# Substitutions in a nanobody designed against a MarR-type protein

The target is a helix-turn-helix MarR-type domain-containing protein from Oscillospiraceae. Its site is largely helical, with Arg41, Arg42, Glu45 and Arg58 in one region and a stretch from Thr130 to Lys145 in another.

Target sequence: MDQTREELLRAWMSLSAYIRGNRLLRELSMNEMLVCNLLYRRQEEGGPPVTATELCARTQLLKSQVNHILTAMESRGLIERARSQADRRVVHIHLLERALPLYRREHETVLDILEEIRSTLGEERTRQLTALMDEAVAAVNLHQKQRR

The binder is a 125-residue nanobody whose three binding loops, CDR1 to CDR3, all reach this site. Residues are numbered sequentially along each chain, without an antibody numbering scheme.

Starting nanobody: QVQLVESGGGSVQAGGSLRLSCAASGYTSGLYAMGWFRQAPGKEREGVAALLVSAGIAYYADSVKGRFTVSLDNAKNTVYLQMNSLKPEDTALYYCAADDFPVRGFLDPEAYEYWGQGTQVTVSA

This is the structural model for those sequences.
């Protein structure tokens, strides 16, 4: 039992370090990449503006961490925060044009790193890896909700 | 924009079967979760069945376990709800929901961002 947990920890740490270690252009932190990813995907899909509350819920980050990230990104001209005219308690987050080429470059870099894994494992085994990772995250999320 | 279109609703007698379909479109990356929710008149929307899409793992409300099966056809980007042994209390407007990011609870309607318009299921005694 202890061996299995240690092997999982090593595997997870190794994969995480591999992704981090191959990012030569570190223009965005990992948390900033997550925020950009959420905003960009919403914008590309034509959905409604993302709210600050939604970012907290979807990132699983503390409210203070999200606010810090948004403030740093806003100071760099990457995002804009705007209160809703209809409900001033709602803060809308918009990804600005300056952020798009930066995010696209970082996103493509990460995809190129992951392509090494896909080409080595093949399509089917990569899908299986993805499914197991998603299953693990789902189990953890359900457990945390039950404890709260 | 992600769009979800339900179909397959209708009227059946108790003990009958129906199969609902939900076609998803307009997403740029894969969906994380897809689920079925229902709302009877005067009641709150409740989770019925949901899938973790990548793993094909299903979650069911206790009231439908053993009678309903949720499944996915990746080739058609369509999720199905097979409803067997229907009871009058299954009468409701059935909604498809989806999210492209991890959800905190698969049967929790507040966890989902995208919603269909709904399809009516009526089960007569």
């Amino acid at each position: 039992m202890d061996q299995t947990r240690e092997e999982l920890l090593r595997a997870w740490m190794s994969l995480s370090a591999y992704i981090r270690g191959n990012r030569l252009l570190r223009e965005l932190s990992m948390n900033e990449m997550l925020v950009c990813n959420l905003l960009y995907r919403r914008q590309e899909e034509g959905g409604p503006p993302v709210t600050a509350t939604e970012l907290c819920a979807r990132t699983q980050l503390l409210k203070s961490q999200v606010n810090h990230i948004l403030t740093a990104m806003e100071s760099r001209g990457l995002i804009e925060r705007a209160r809703s005219q209809a409900d001033r308690r709602v803060v809308h987050i918009h990804l600005l044009e300056r952020a798009l080429p930066l995010y696209r470059r970082e996103h493509e870099t990460v995809l190129d790193i992951l392509e090494e894994i896909r080409s080595t494992l093949g399509e089917e085994r990569t899908r299986q890896l993805t499914a197991l990772m998603d299953e693990a995250v789902a189990a953890v999320n359900l457990h945390q909700k039950q404890r709260r | 924009q992600v769009q979800l279109v339900e179909s397959g609703g209708g009227s059946v007698q108790a003990g009958g079967s129906l199969r609902l379909s939900c076609a998803a479109s307009g997403y740029t990356s894969g969906l994380y979760a897809m689920g079925w929710f229902r709302q009877a008149p005067g009641k709150e929307r409740e989770g019925v069945a949901a899938l973790l899409v990548s793993a094909g793992i299903a979650y069911y409300a206790d009231s439908v376990k053993g009678r309903f099966t949720v499944s996915l056809d990746n080739a058609k980007n369509t999720v199905y709800l097979q409803m067997n042994s229907l009871k009058p209390e299954d009468t409701a407007l059935y909604y498809c929901a989806a999210d492209d990011f991890p959800v905190r609870g698969f049967l929790d309607p507040e966890a989902y961002e995208y919603w269909g318009q709904g399809t009516q299921v009526t089960v007569s005694a």

All structures and binding outcomes here are in silico predictions, not measurements. Every substitution is in the nanobody, and each mutant is built on and compared with the template, the best design so far.

1. What does V103F do in CDR3? It is predicted to be neutral. Val103 only grazes the target's Asn141, while Phe103 makes a backbone hydrogen bond to it. The nanobody also gains contacts with the target's Glu45 and Gly47 but loses one with Leu34. With no net benefit, the template stays.

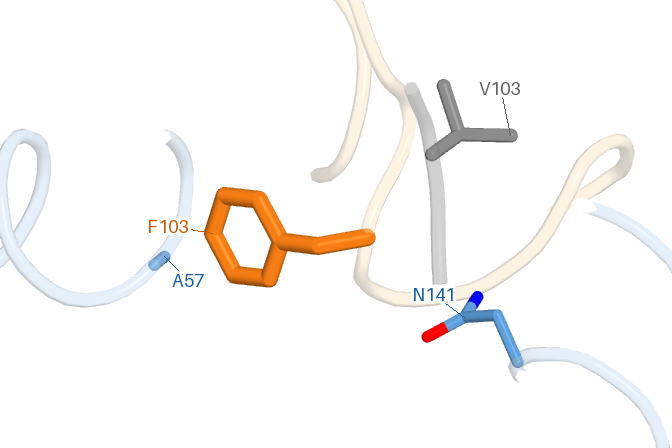
V103F with target residues Ala57 and Asn141, showing the old side chain in gray, the new one in orange and the target's residues in blue. Throughout, dashed lines are the polar contacts of just the one model drawn; the text goes by what most predictions agree on, which may be fewer bonds.

2. How do Y32W, S54G and Y114F fare together? They are predicted to diminish binding sharply. In the template, Tyr32 of CDR1 rests against the target's Asp134, Ser54 of CDR2 hydrogen bonds to that aspartate, and Tyr114 of CDR3 hydrogen bonds to the target's Glu45. The mutant loses all three hydroxyls and cannot be docked reliably, but no single substitution can be blamed.

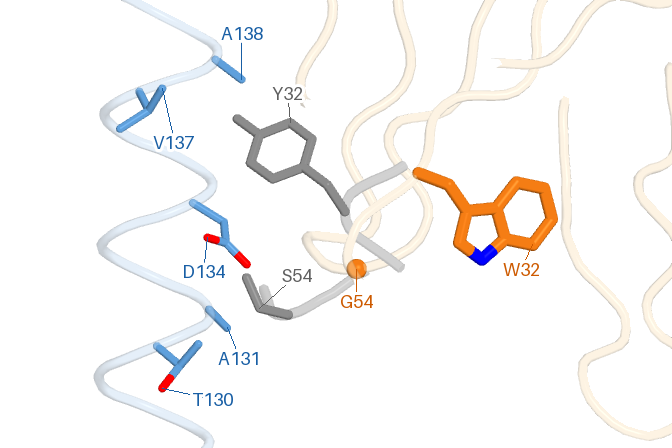
Y32W and S54G with target residues Thr130, Ala131, Asp134, Val137 and Ala138.

3. What happens with S29Y in CDR1? It is predicted to boost binding. Ser29 hydrogen bonds to the target's Arg41, whereas Tyr29 lies against that arginine and hydrogen bonds to Glu44. A ring offers arginine a broad surface, which probably helps outweigh the salt bridge lost between the nanobody's Glu113 and the target's Arg58. This mutant becomes the template.

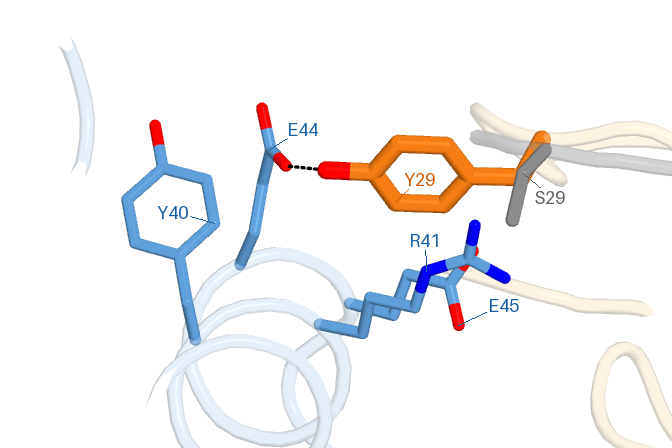
S29Y with target residues Tyr40, Arg41, Glu44 and Glu45.

4. What comes of combining L52Q, R104T and A111V? The set is computed to be highly unfavorable. In the template, Leu52 of CDR2 sits against the target's Asp134 and Glu135. In CDR3, Arg104 touches the target's Ala57, and the backbone of Ala111 hydrogen bonds to its Arg58. The mutant has no trustworthy placement, so the three effects cannot be separated.

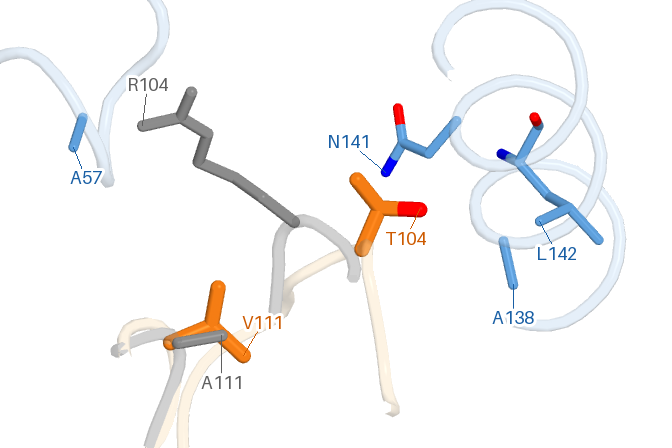
R104T and A111V, laid onto the earlier design's pose, with target residues Ala57, Ala138, Asn141 and Leu142.

5. What about L52A alone? It is predicted to be strongly deleterious. No convincing complex forms once Leu52 is cut back to a methyl group. The target's Asp134 and Glu135 are charged at their tips, but leucine can lie along the carbon atoms beneath, and alanine is probably too short to do so.

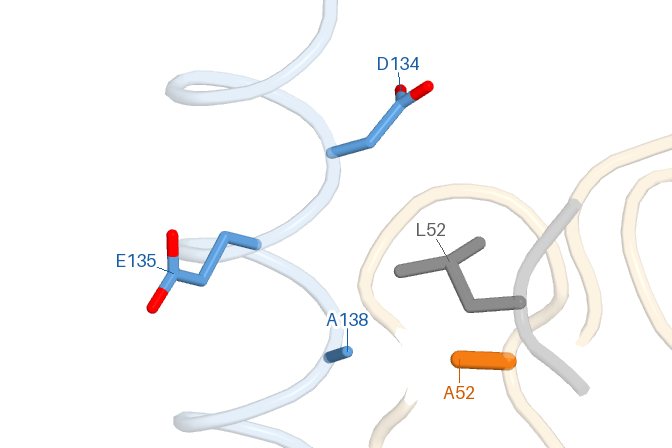
L52A with target residues Asp134, Glu135 and Ala138.

6. How does L52V compare with the template? It is predicted to diminish binding, though less severely than alanine. Val52 merely brushes the target's Asp134 and Ala138, losing leucine's close fit against Asp134 and Glu135. Nonpolar character alone seems insufficient here, and reach appears to matter too.

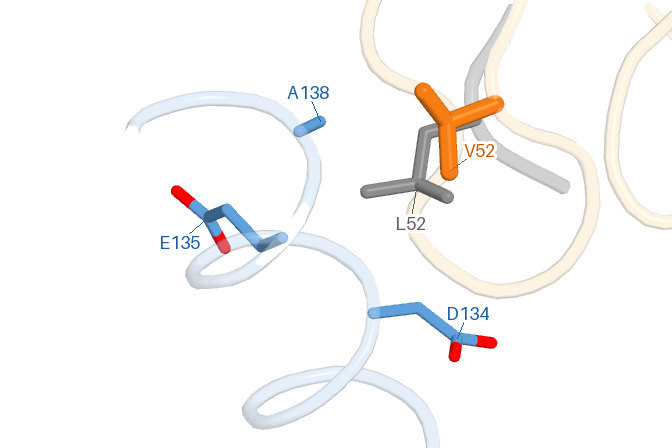
L52V with target residues Asp134, Glu135 and Ala138.

7. Does A111G in CDR3 make a difference? Predicted binding is essentially unchanged. The backbone hydrogen bond from Ala111 to the target's Arg58 fades to a faint contact with glycine. Neither that bond nor the methyl group seems to count for much, and the template keeps alanine.

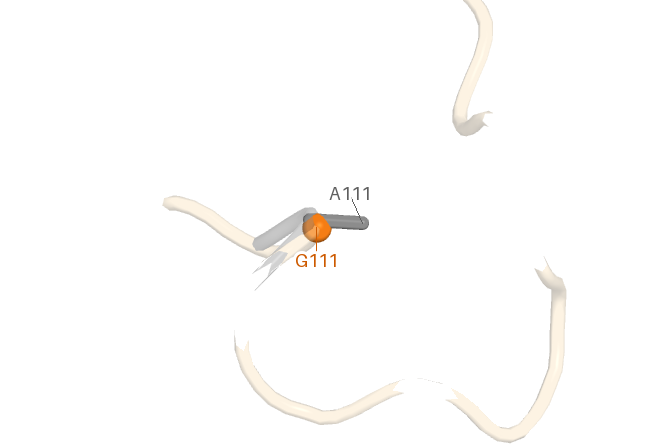
A111G, with no target residue close enough to be drawn.

8. What is the effect of Y114N in CDR3? It is computed to be neutral. Tyr114 hydrogen bonds to the target's Glu45, while the shorter Asn114 makes no lasting contact. That bond looks dispensable, but removing it gains nothing, so tyrosine stays.

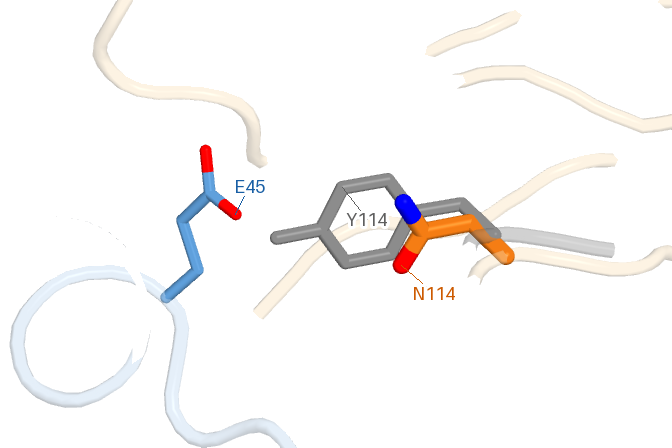
Y114N with target residue Glu45.

9. How does CDR3 respond to D99R, G105Y and F106V? Together they are predicted to diminish binding greatly. In the template, Asp99 forms a salt bridge with the target's Arg58, Gly105 skims its Lys145, and Phe106 covers its Ala138. The mutant finds no dependable position. Charge reversal beside an arginine and the loss of a ring are both plausible causes, but no substitution is isolated.

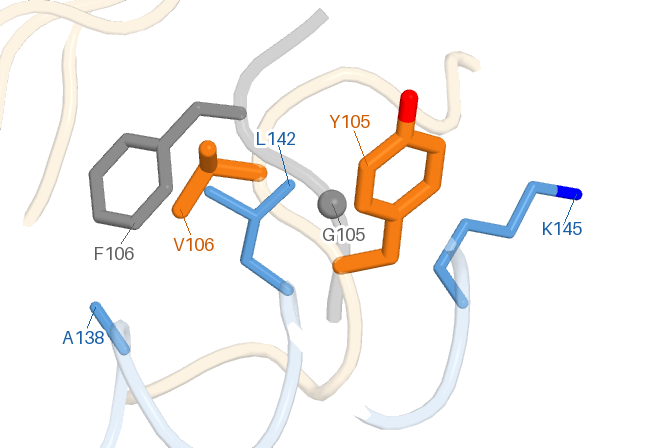
G105Y and F106V with target residues Ala138, Leu142 and Lys145.

10. What does F101R do in the same loop? It is predicted to be deleterious. Phe101 nestles against the target's Leu38, whereas Arg101 hydrogen bonds to Asn37 and brings positive charge close to Arg41. The nanobody's Asp100 also loses a backbone hydrogen bond to Arg41. Repulsion and the lost nonpolar contact probably outweigh the new bond.

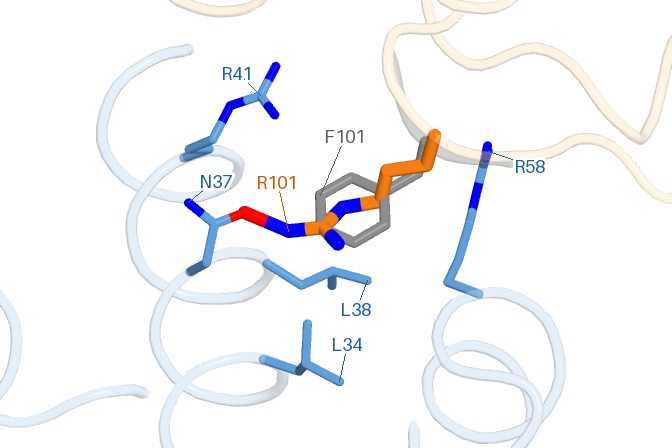
F101R with target residues Leu34, Asn37, Leu38, Arg41 and Arg58.

11. And Y59V in CDR2? It is computed to be very unfavorable. Tyr59 has only glancing contact with the target's Ala138 and Leu142, yet the valine mutant cannot be placed with confidence. These contacts do not explain so large an effect.

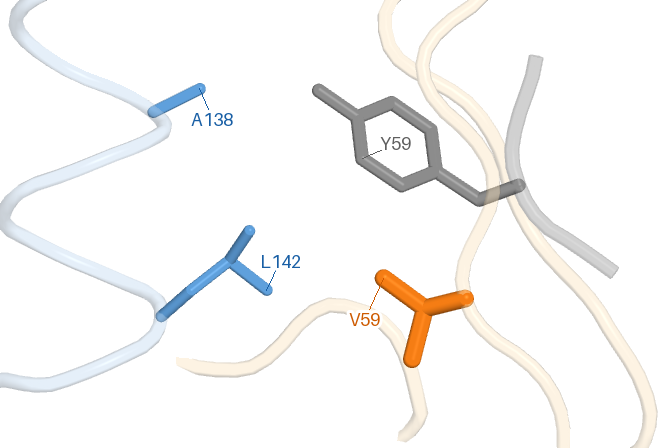
Y59V with target residues Ala138 and Leu142.

12. What follows from T28N, Y59D and Y114E together? They are predicted to diminish binding. In CDR1, Thr28's backbone hydrogen bond to the target's Glu45 gives way to a light touch between Asn28 and the target's Glu44. Asp59 makes no steady contact, and Glu114 trades tyrosine's bond to Glu45 for fleeting contacts with the target's Arg42, Gly47 and Pro48. The nanobody's Glu113 also loses its salt bridge to Arg42. Any of these could contribute.

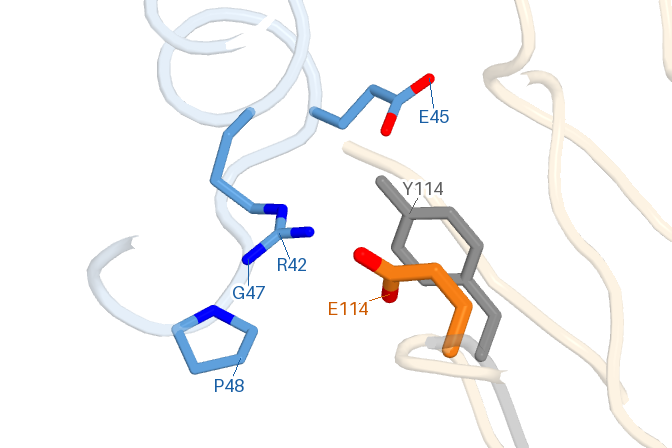
Y114E with target residues Arg42, Glu45, Gly47 and Pro48.

13. How does G105F fare in CDR3? It is predicted to be beneficial. Gly105 hardly meets the target's Lys145, but Phe105 settles against both Asn141 and Lys145. Its neighbor Arg104 gains contacts with the target's Gln60 and Asn141, although Leu52 loses touch with Glu135. The ring probably covers helix surface that glycine leaves bare, and it joins the template.

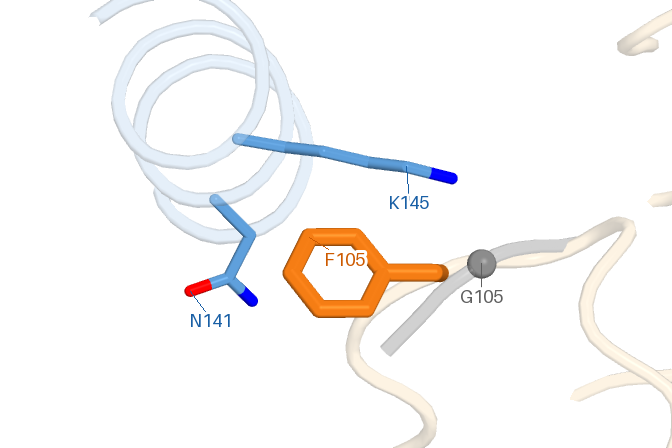
G105F with target residues Asn141 and Lys145.

14. What do Y27F, I57T and V103F do as a set? They are computed to be favorable. Phe27 in CDR1 just reaches the target's Glu45, where tyrosine had no stable contact. In CDR2, Ile57 leans on the target's Glu135, while Thr57 hydrogen bonds to it. Phe103 now lies against the target's Ala57 and Arg58, where valine only skimmed Asn141. The nanobody's Val2 and Thr28 gain bonds to Glu45, while Asp99, Asp100 and Phe101 each lose a contact. V103F alone was neutral on an earlier template, and credit cannot be assigned here. All three are carried forward.

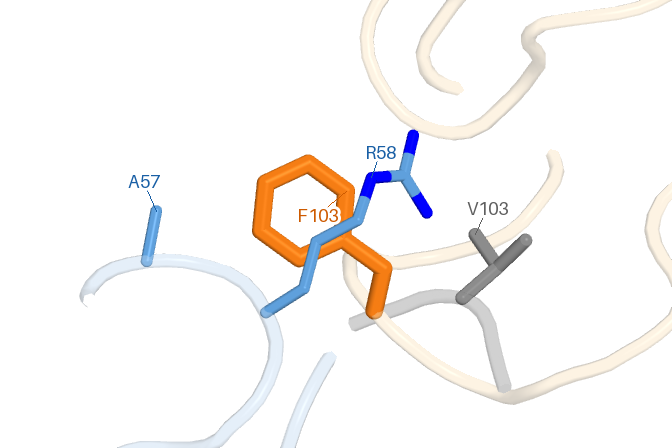
V103F with target residues Ala57 and Arg58.

15. What results from L52R, F103W and Y114T? The trio is predicted to be severely deleterious. In the template, Leu52 meets the target's Asp134 and Glu135, Phe103 its Ala57 and Arg58, and Tyr114 its Glu45 and Gly47. Arginine might seem suited to two acids, yet no credible complex emerges. This fits the earlier sensitivity of position 52, though the other substitutions may share the blame.

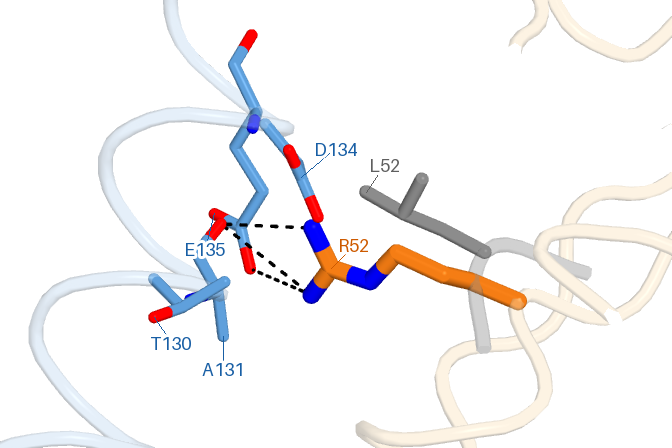
L52R with target residues Thr130, Ala131, Asp134 and Glu135.

16. What does S54V do in CDR2? It is predicted to boost binding. Ser54 touches the target's Ala131 and hydrogen bonds to Asp134. Val54 gives up that bond and fits against Thr130 and Ala131, while the nanobody's Glu113 gains contact with the target's Pro48. This methyl-bearing patch seems to reward nonpolar contact more than a hydroxyl, and valine enters the template.

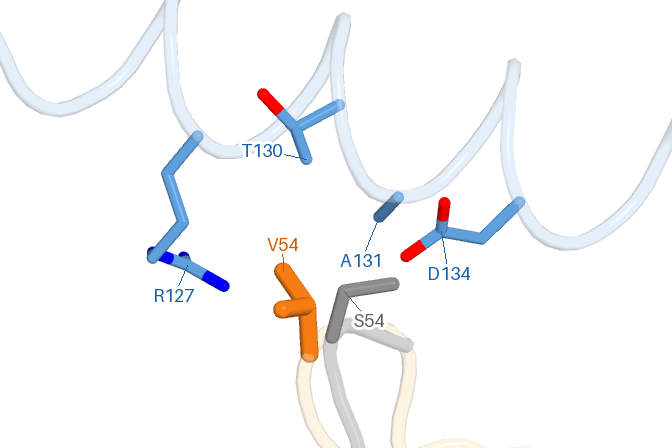
S54V with target residues Arg127, Thr130, Ala131 and Asp134.

17. How does Y59F in CDR2 compare? It is predicted to be neutral. Tyr59 grazes the target's Leu142, and Phe59 sits more snugly against it. Set beside the valine mutant, this suggests that the ring matters more than the hydroxyl. The template is unchanged.

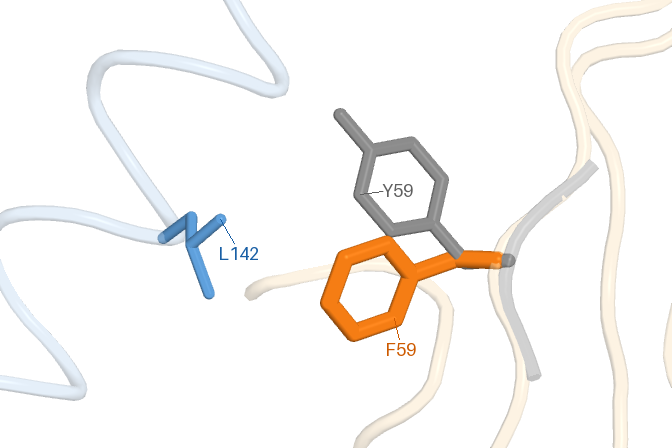
Y59F with target residue Leu142.

The best design is mutant 16, which carries Y27F, S29Y, S54V, I57T, V103F and G105F. It has a confidently modelled interface and is predicted to bind far better than the starting nanobody.

Final nanobody: QVQLVESGGGSVQAGGSLRLSCAASGFTYGLYAMGWFRQAPGKEREGVAALLVVAGTAYYADSVKGRFTVSLDNAKNTVYLQMNSLKPEDTALYYCAADDFPFRFFLDPEAYEYWGQGTQVTVSA

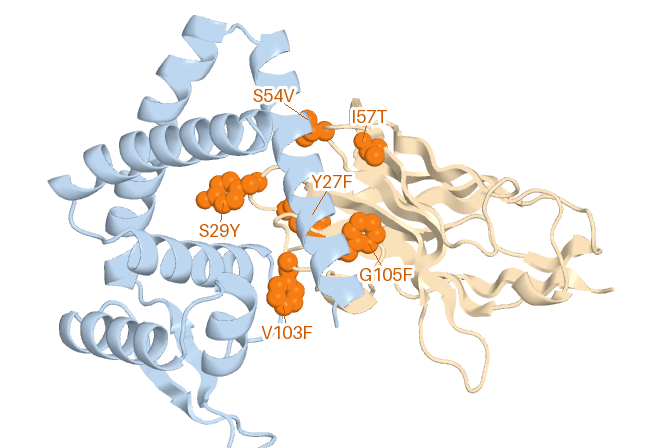
The whole final complex, with the target in pale blue, the binder in pale orange and side chains that differ from the start as orange spheres.

For this target, the predictions favor well-fitted nonpolar and aromatic side chains against its helices. The clearest cases are Tyr29 against the target's Arg41, Leu52 along its Asp134 and Glu135, Val54 over its Thr130 and Ala131, and Phe105 near its Asn141. They also favor keeping rings at nanobody positions 59 and 101. Phe27, Thr57 and Phe103 are supported only as a group.

In the final model, the nanobody's Asp100 pairs with the target's Arg41, Glu113 with Arg42 and Arg58, and Asp108 with Lys145, though no mutant tests these acids directly. Positions 111 and 114 each tolerate a smaller residue. The predictions argue against shortening Leu52, putting valine at position 59, or placing a positive charge at position 101, beside the target's Arg41.